The target is a Ca3427-like PBP 2 domain-containing protein from Bacteroidota, and the sequence shown may be one domain of it. The binder is a 63-residue minibinder.

Target sequence: MEKIRVGGVPEHFNLPWHLAKENKHFEKEGIDVDWINYSGGTGAMTRALRNDEVDVCLLLTEGIVADIIKGSPSKVVGMYVNTPLIWGVHTHVTNPIQYYGETYDKQYAISRFGSGSHLIPIVDATLNKKKIKEEQFVVIKNLDGALETLEKHETDVFYWEKYTTKPWVDKGVLKRVGEFVTPWSCFAIAATDRLIEERPEVLKRVMSIIHFNCDQFMNASNAIELVSKRYDQKLEDVEQWFYSTEWATNDNVSTKMLRNVMYMLKQANIIEQEVPLHKVLRRI

Starting binder sequence: MSRRRRRREEIRARWRSRLVRLIRKQFRDNGGSEEQMEAIIRMFLDQFDDDEDEEEEEDEDEG

Co-folded model of the target and the binder:
């Protein structure tokens, strides 16, 4: 059995991986998928890719593109989710902030540098001609760390995926003072240069299997109920995002989308310059 | 086949409507640049058109 380490956040978008593994779809093809949870998000995964701690990650498109441009020995090899992501902008309910236009001079809880909770506020601020200073970012590791520091007002604002945080909003712990949408395919499949060079046939097979399982998942009559049960989300909330989510079912990667991502990263001063696509994208 | 294409079209139609409304709400709530808001909307819509051109006709109904 060919062993491959696959990383992702423990969130509802990755359910197709778990279903494929539970149904032995990788095992039947001679592949042992070792799933690794990264609660710290994209920044934790880009670090793990650099350190050869993981072979493949499902992570934010803008985060992996930025890290590759900064020298990571990895490539985007495909997309995982081709629709945008909705970010909730959250404070603790006791914080006097009423809408996110008040946040730009406050303390930002981030799971890791390079994660969405770090990069997305910068993109947001740039689009609104505001600036967030480096000292405004406070690393809190994961959602639990965000909840703790927000309650104590050690941090003021936290960007995270809308439906992952919605249970806390429904409970009255967090309030959502705004939403922000990234205008590109939200999750990419990235692989280390080592895997691409040494075992491209294994990577191709893994991608084929997951694309098939994503297609099956989107067509499964019980998908919404399954997600609701496994991730403790309200059926109506799952219905809202599930029917608006397109998982990738083939290896296509939009070159126009990647150029738009690089453009926005440059405008936000996250990268110094755009690069030729072959530096970021490897078609296998 | 045409079933897969129809599903993708439904998802994209939902996003075209929802995305425009959400981005315009962000503009109103935050006082952001209308010009930049329209550029973001156009950027997103252009990406959907780009993907659709690459899908070819494998899903076409030949009935």
């Amino acid at each position: 059995m060919e062993k491959i380490r696959v990383g992702g956040v423990p969130e509802h978008f990755n359910l197709p991986w778990h279903l494929a593994k539970e149904n032995k779809h990788f095992e039947k093809e001679g592949i042992d998928v070792d799933w690794i949870n990264y609660s710290g998000g994209t920044g934790a995964m880009t670090r793990a890719l650099r350190n050869d701690e993981v072979d493949v990650c499902l992570l934010l498109t803008e985060g992996i593109v930025a890290d590759i441009i900064k020298g990571s020995p990895s490539k985007v090899v495909g997309m995982y989710v081709n629709t945008p992501l909705i970010w909730g902008v959250h404070t603790h309910v006791t914080n006097p902030i009423q809408y996110y236009g008040e946040t730009y001079d406050k303390q930002y809880a981030i799971s890791r540098f390079g994660s969405g909770s770090h990069l997305i506020p910068i993109v947001d601020a740039t689009l609104n001609k505001k600036k967030i200073k480096e000292e405004q970012f406070v690393v809190i590791k994961n959602l639990d760390g965000a909840l703790e520091t927000l309650e104590k007002h050690e941090t003021d604002v936290f960007y995270w995926e809308k439906y992952t945080t919605k249970p806390w909003v429904d409970k009255g712990v967090l309030k959502r003072v705004g939403e922000f949408v990234t205008p590109w395919s939200c999750f990419a499949i990235a692989a280390t240069d080592r895997l691409i060079e040494e075992r491209p046939e294994v990577l191709k097979r893994v991608m084929s299997i997951i694309h098939f399982n994503c297609d099956q998942f989107m067509n499964a009559s019980n998908a919404i109920e399954l997600v609701s049960k496994r991730y403790d989300q309200k059926l109506e909330d799952v219905e809202q995002w599930f029917y608006s989510t397109e998982w990738a079912t083939n290896d296509n990667v939009s070159t126009k989308m990647l150029r738009n991502v690089m453009y926005m990263l440059k405008q936000a001063n996250i990268i110094e310059q755009e690069v030729p696509l072959h530096k970021v994208l490897r078609r296998i | 086949m045409s079933r897969r294409r129809r599903r993708r079209e439904e998802i994209r139609a939902r996003w075209r409507s929802r995305l425009v409304r959400l981005i315009r709400k962000q503009f109103r709530d935050n006082g952001g640049s209308e010009e930049q808001m329209e550029a973001i909307i156009r950027m997103f819509l252009d990406q959907f058109d780009d993907d659709e051109d690459e899908e070819e006709e494998e899903d076409e109904d030949e009935g």

The modelled site is a mixed surface. Its greasy part includes Ile86, Phe180 and Val181 on strands, Leu127 on a helix, and Pro84 and Pro183 on loops. Around these sit aromatic and polar residues such as Tyr100, Tyr243 and Ser244, acidic Asp215 and Glu246, and basic Lys162 and Lys256. Two binder helices cover this surface, followed by a long acidic tail.

Every structure and every binding effect here is computed, not measured, and any of them may be mistaken. Each candidate carries one or two substitutions and is compared with the parent, meaning the best design so far. The first parent is the starting binder.

### Candidate 1: N30T

Problem: Consider N30T, near the end of the binder's helix 1. Does it raise, lower, or preserve predicted binding to the target?

Solution: It is predicted to raise binding, so N30T becomes the parent. In the old model, the binder's Asn30 lies against target Tyr100 and hydrogen-bonds to Tyr104. Thr30 touches both tyrosines and also Asn128, to which it hydrogen-bonds. A plausible reason is that threonine's small side chain offers both a methyl and a hydroxyl group, which suits a spot that is part aromatic, part polar.

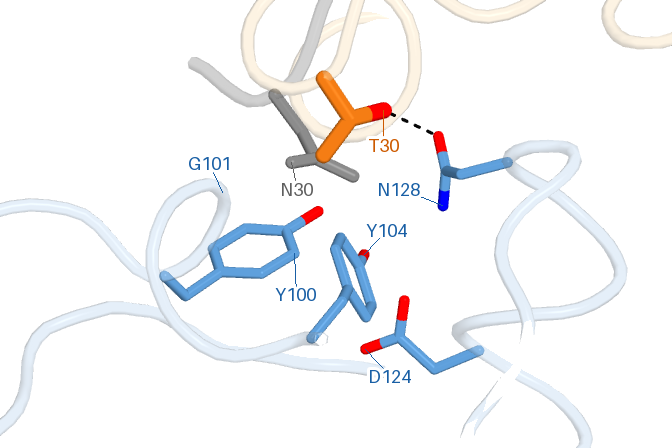
Close-up of N30T, with the old side chain in gray, the new one in orange and target residues Tyr100, Tyr104 and Asn128 among those in blue. Dashes in these pictures mark polar contacts in a single prediction; the text counts only contacts that most of the models share.

### Candidate 2: D29S and F44V

Problem: Would D29S on helix 1, together with F44V on helix 2, disrupt predicted binding to the target?

Solution: Yes, the model expects weaker binding, and the parent stays. Asp29 makes only a light contact with target Tyr100, and Ser29 makes no steady one. At position 44, both phenylalanine and valine rest on target Pro183. Valine is smaller and not aromatic, so it probably covers the proline less well, but the pair is tested together and the blame cannot be divided.

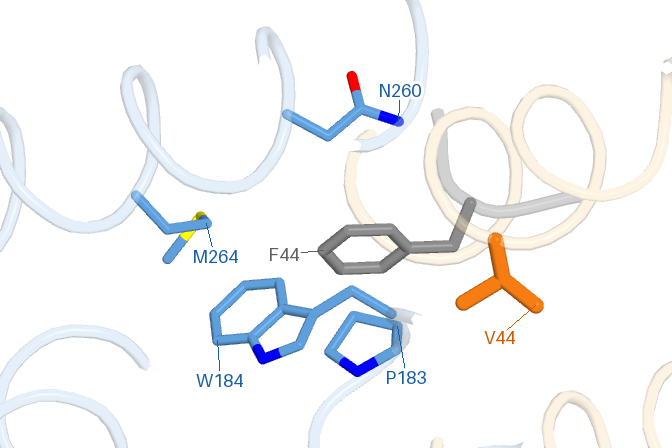
Close-up of F44V beside target residues Pro183, Trp184, Asn260 and Met264.

### Candidate 3: R8M

Problem: Answer with up, down, or flat: how does R8M, early in helix 1, affect predicted binding?

Solution: Down, by prediction, and the parent is unchanged. Arg8 forms a salt bridge with target Glu246. Met8 still lies against that glutamate but has no charge to pair with it. Elsewhere, the binder's Gln26 loses a hydrogen bond to target Asp124. Since R8M is the only substitution, the lost charge pairing is the likeliest reason.

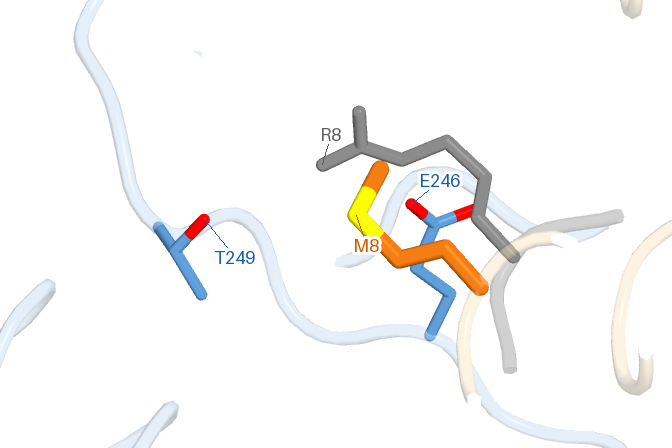
Close-up of R8M beside target residues Glu246 and Thr249.

### Candidate 4: Q36M and E54Q

Problem: A report needs a short answer: what is the expected effect on binding of Q36M, on helix 2, combined with E54Q, in the loop after it?

Solution: Binding is expected to improve, and this double substitution joins N30T in the parent. Gln36 only grazes target Thr126, Leu127 and Lys129, whereas Met36 settles against Leu127. Gln54 sits more firmly on target Asn252 than Glu54 does. Greasy methionine is a natural match for leucine, which may help, though the two changes are not separated here. Some contacts made by the binder's Arg7 and Trp15 are lost along the way.

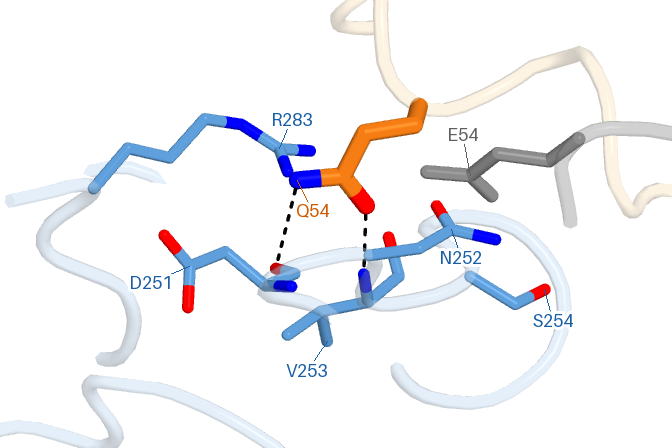
Close-up of E54Q beside target residues Asn252, Val253 and Ser254, with the old binder laid onto the new pose.

### Candidate 5: R7L and E56F

Problem: Which direction does predicted binding move with R7L, near the start of helix 1, and E56F, in the tail?

Solution: Nowhere; the prediction stays about flat, and the parent is kept. Arg7 hydrogen-bonds to the backbone of target Met218, while Leu7 merely brushes Asn219. Position 56 has no steady target contact with either residue. The neighboring Arg8 gains a salt bridge with target Asp215, and this new charge pairing may offset the lost hydrogen bond.

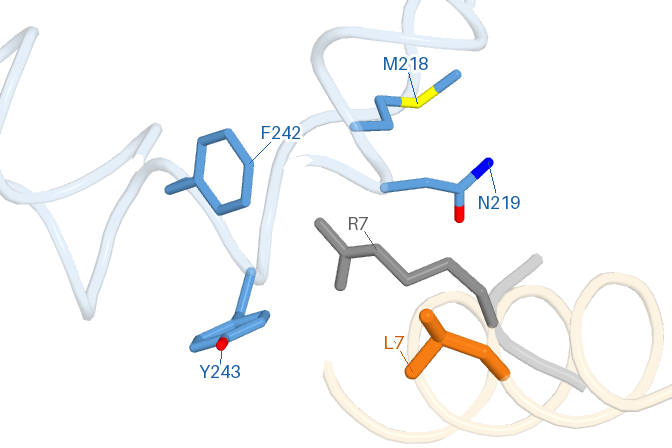
Close-up of R7L beside target residues Met218, Asn219, Phe242 and Tyr243.

### Candidate 6: I11D and D29E

Problem: Consider I11D and D29E, both on helix 1. Do they raise, lower, or preserve predicted binding?

Solution: They roughly preserve it in the model, so the parent stays. Ile11 lies against target Glu246; Asp11 gives that up and only skims Tyr243. Glu29 keeps the contact with Tyr100 that Asp29 has. Arg8 again picks up a salt bridge with Asp215, and the binder's Phe27 reaches Leu127. These gains may balance the loss at position 11.

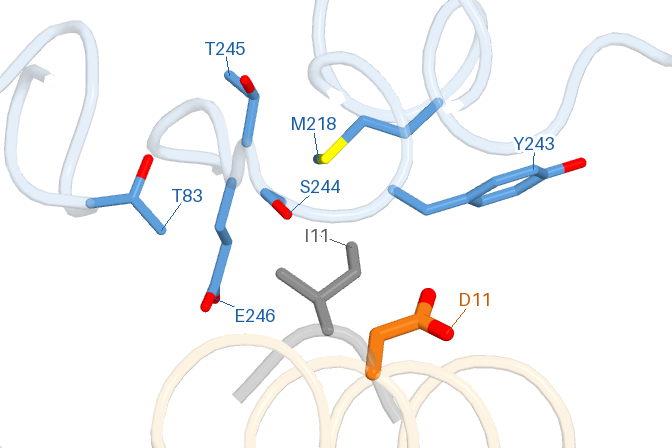
Close-up of I11D beside target residues Tyr243, Ser244 and Glu246.

### Candidate 7: Q54A and E58L

Problem: Would Q54A and E58L, both beyond helix 2, disrupt predicted binding to the target?

Solution: No, predicted binding looks undisturbed, and the parent does not change. Gln54 touches target Asn252, and Ala54 has no steady contact. Position 58 has none before or after. The likely reading is that the Asn252 contact, at the edge of the interface, contributes little.

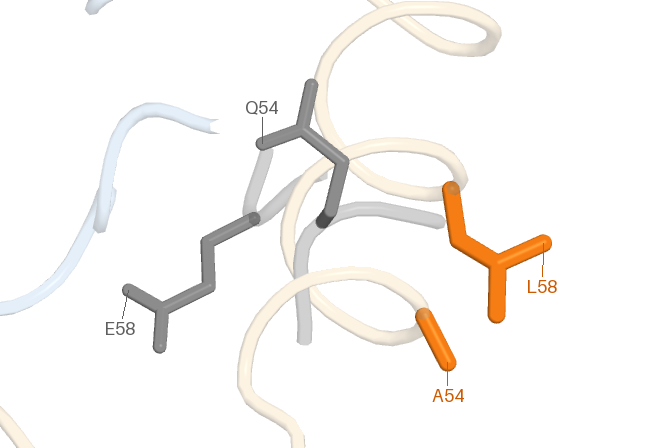
Close-up of Q54A and E58L, with the old binder laid onto the new pose and no target residue close enough to be drawn.

### Candidate 8: Q47K and E60A

Problem: Up, down, or flat: how does the pairing of Q47K, on helix 2, with E60A, in the tail, affect predicted binding?

Solution: Down, according to the model, and the parent remains. Gln47 hydrogen-bonds to Asn260 and to the backbone of Pro183, and touches Lys256 and Met257. Lys47 turns to Asn82 and Ser185 instead, and the whole binder shifts. Position 60 touches nothing steadily in either model. A positive charge probably fits poorly beside the target's own Lys256.

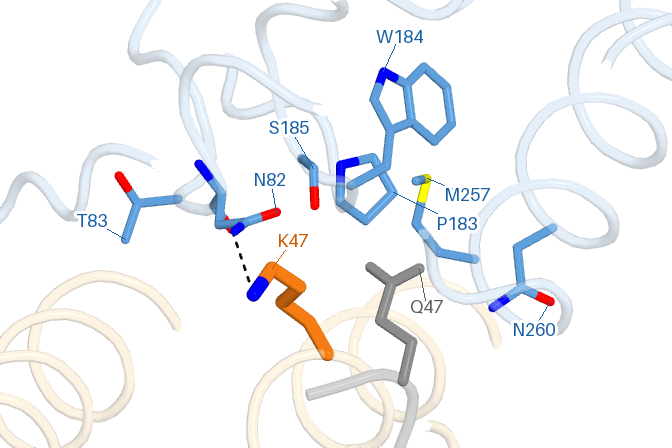
Close-up of Q47K beside target residues Asn82, Pro183, Ser185, Met257 and Asn260.

### Candidate 9: I40Q and E55D

Problem: In brief, what is the expected effect on binding of I40Q, on helix 2, with E55D, in the tail?

Solution: It is expected to enhance binding, and both substitutions enter the parent. Ile40 rests on target Leu127 and Pro183. Gln40 keeps both contacts and adds a hydrogen bond to the backbone of Val181, which an isoleucine side chain cannot make. That is a plausible source of the gain, since position 55 has no steady contact in either model. The pose also shifts, however, so other contacts change too.

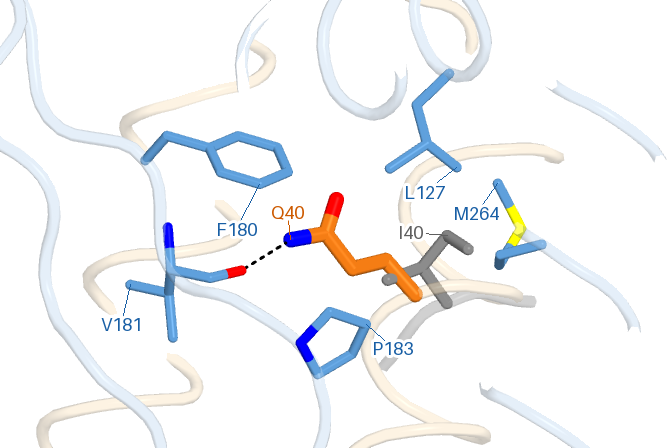
Close-up of I40Q beside target residues Leu127, Val181 and Pro183.

### Candidate 10: I11K and D51L

Problem: Which way does predicted binding move with I11K, on helix 1, and D51L, in the loop after helix 2?

Solution: Downward in the model, so the parent holds. Ile11 now lies against target Tyr243; Lys11 leaves it and hydrogen-bonds to the backbone of Thr245. Asp51 forms a salt bridge with target Arg283 and hydrogen-bonds to the backbone of Thr255. Leu51 touches Asn82, Asn252 and Ser254, but cannot replace the charge pairing. That loss may matter most, although the two changes come together.

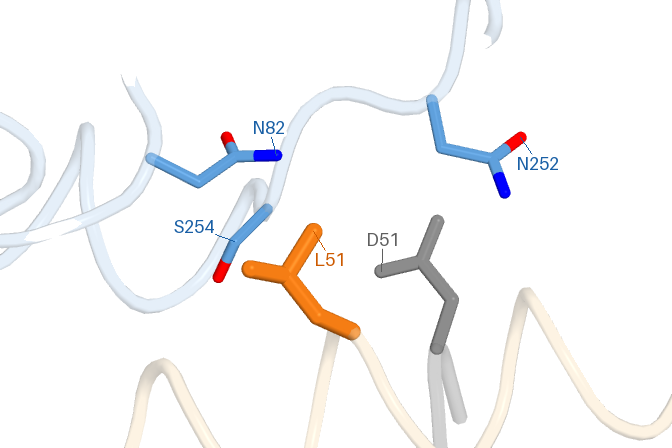
Close-up of D51L beside target residues Asn82, Asn252 and Ser254, with the old binder laid onto the new pose.

### Candidate 11: M36R and Q47N

Problem: Consider M36R and Q47N, both on helix 2. Do they raise, lower, or preserve predicted binding?

Solution: They lower it sharply, by prediction, and the parent stays. Met36 lies against target Leu127 and Lys129, while Arg36 only grazes that area. Gln47 contacts Trp184 and Met257 and hydrogen-bonds to Ser185; the shorter Asn47 loses Trp184 and Ser185 but bonds to Asn260 and the backbone of Pro183. Placing arginine near Lys129 sets like charges together, a probable part of the cost.

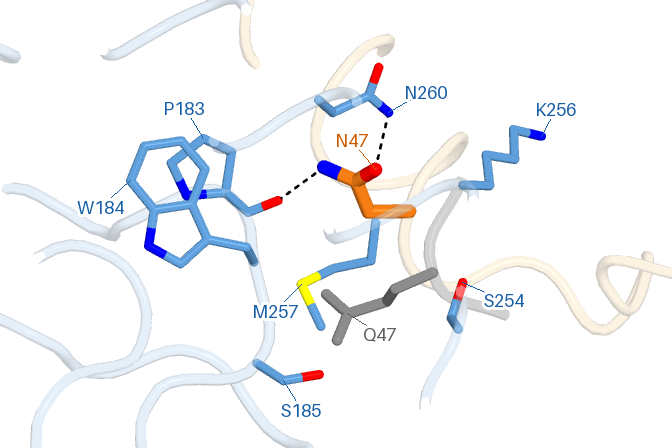
Close-up of Q47N beside target residues Pro183, Trp184, Ser185, Met257 and Asn260.

### Candidate 12: R18W and I23V

Problem: Would R18W and I23V, both on helix 1, disrupt predicted binding to the target?

Solution: Yes, severely in the model, and the parent is retained. Arg18 hydrogen-bonds to target Tyr163 and Ser244 and lies against Gln240, despite the like charge of nearby Lys162. Trp18 gives these up for Val181. Ile23 touches Val181, but the smaller Val23 has no steady contact. The binder also shifts. Losing arginine's polar contacts is a likely factor, though its share is unknown.

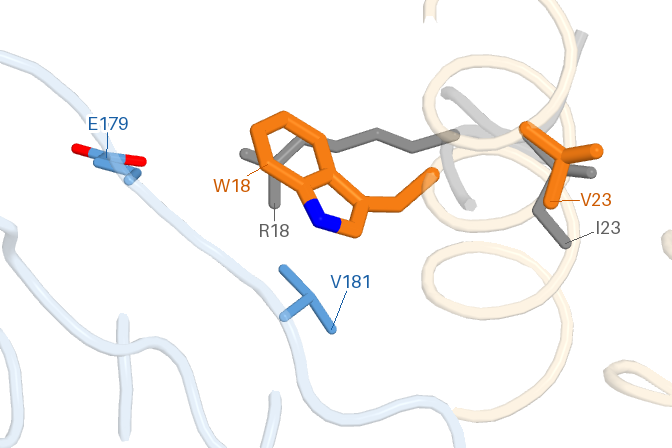
Close-up of R18W and I23V beside target residues Glu179 and Val181, with the old binder laid onto the new pose.

### Candidate 13: W15L and D51L

Problem: Up, down, or flat: how does W15L, on helix 1, combined with D51L, in the loop, affect predicted binding?

Solution: Down, the model says, and the parent is unchanged. Trp15 and Leu15 both touch target Thr83 and Ser244, but leucine is smaller and lacks the aromatic ring. Leu51 again forfeits the salt bridge with Arg283. Either loss could contribute, and the pose shifts as well.

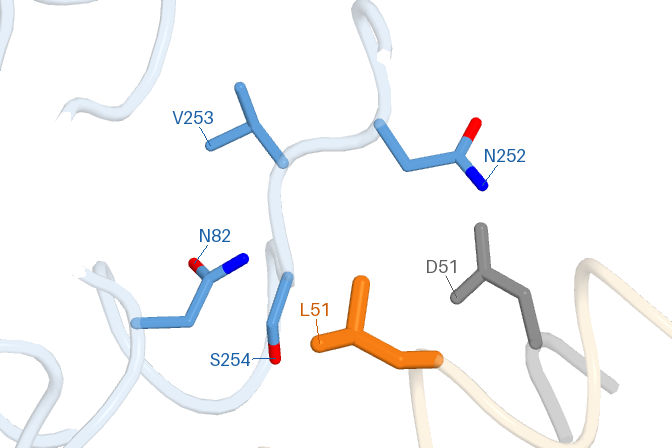
Close-up of D51L beside target residues Asn82, Asn252, Val253 and Ser254, with the old binder laid onto the new pose.

### Candidate 14: L19F and D29E

Problem: For a short answer, what is the expected effect on binding of L19F and D29E, both on helix 1?

Solution: Binding is expected to improve, and the pair is carried forward. Leu19 touches target Pro84, Ile86 and Val181. Phe19 keeps all three and adds Thr83 and Ser244, probably because its side chain is larger. Glu29 keeps the Tyr100 contact, as it does in candidate 6. The hydrogen bond from Asp51 to the backbone of Thr255 is lost.

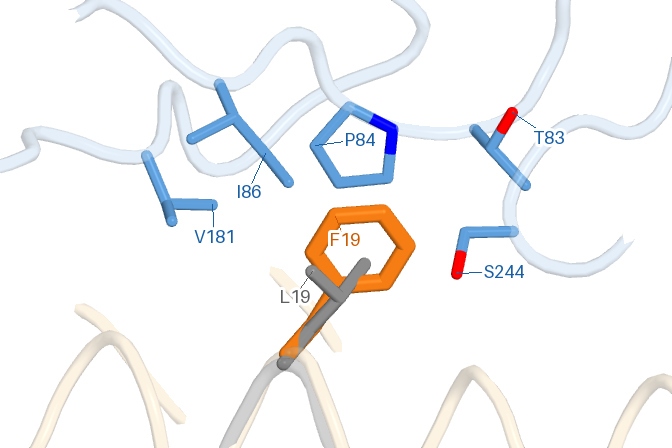
Close-up of L19F beside target residues Thr83, Pro84, Ile86, Val181 and Ser244.

### The best design

Candidate 14 is the best overall. It combines L19F, D29E, N30T, Q36M, I40Q, E54Q and E55D, and is predicted to bind far better than the starting binder.

Final binder sequence: MSRRRRRREEIRARWRSRFVRLIRKQFRETGGSEEMMEAQIRMFLDQFDDDEDQDEEEDEDEG

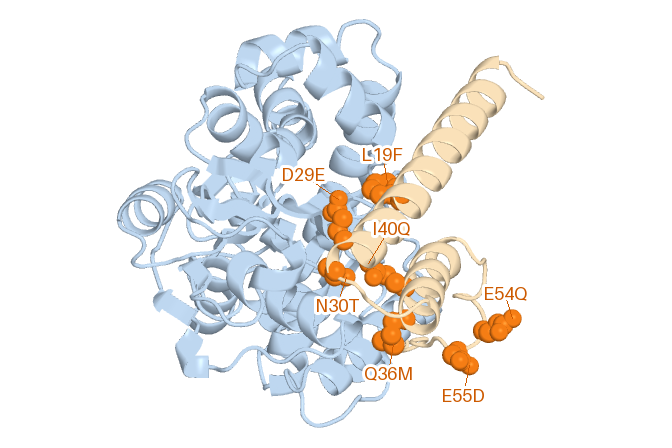
The whole final complex, with the target in pale blue, the binder in pale orange and the side chains that differ from the start as orange spheres.

### What this target wants from a binder

The predictions favor a greasy center on helix 1. Position 19 does best with a large aromatic side chain over Pro84, Ile86 and Val181, while positions 15 and 23 appear to want their tryptophan and isoleucine, though each was changed only alongside another residue.

Around that center, charge and polarity matter. Position 8 favors arginine, which can pair with Glu246 or Asp215; this is among the clearest lessons, because R8M was tried alone. Position 18 also seems to favor arginine for its polar contacts. Position 30 favors threonine, another change tested alone, and position 29 accepts glutamate beside Tyr100.

On helix 2, methionine at 36 suits Leu127, glutamine at 40 combines greasy contact with a hydrogen bond, and phenylalanine at 44 probably serves Pro183 better than valine. Glutamine at 47 looks preferable to lysine or asparagine. In the loop, aspartate at 51 seems worth keeping, since both candidates with leucine there are predicted to be worse.

The predictions advise against adding positive charge near Lys129 or Lys256, and against trading charged or polar partners for greasy ones at positions 8, 18 and 51. Positions 7, 54, 56 and 58 look more forgiving, with little predicted effect from the changes tried there.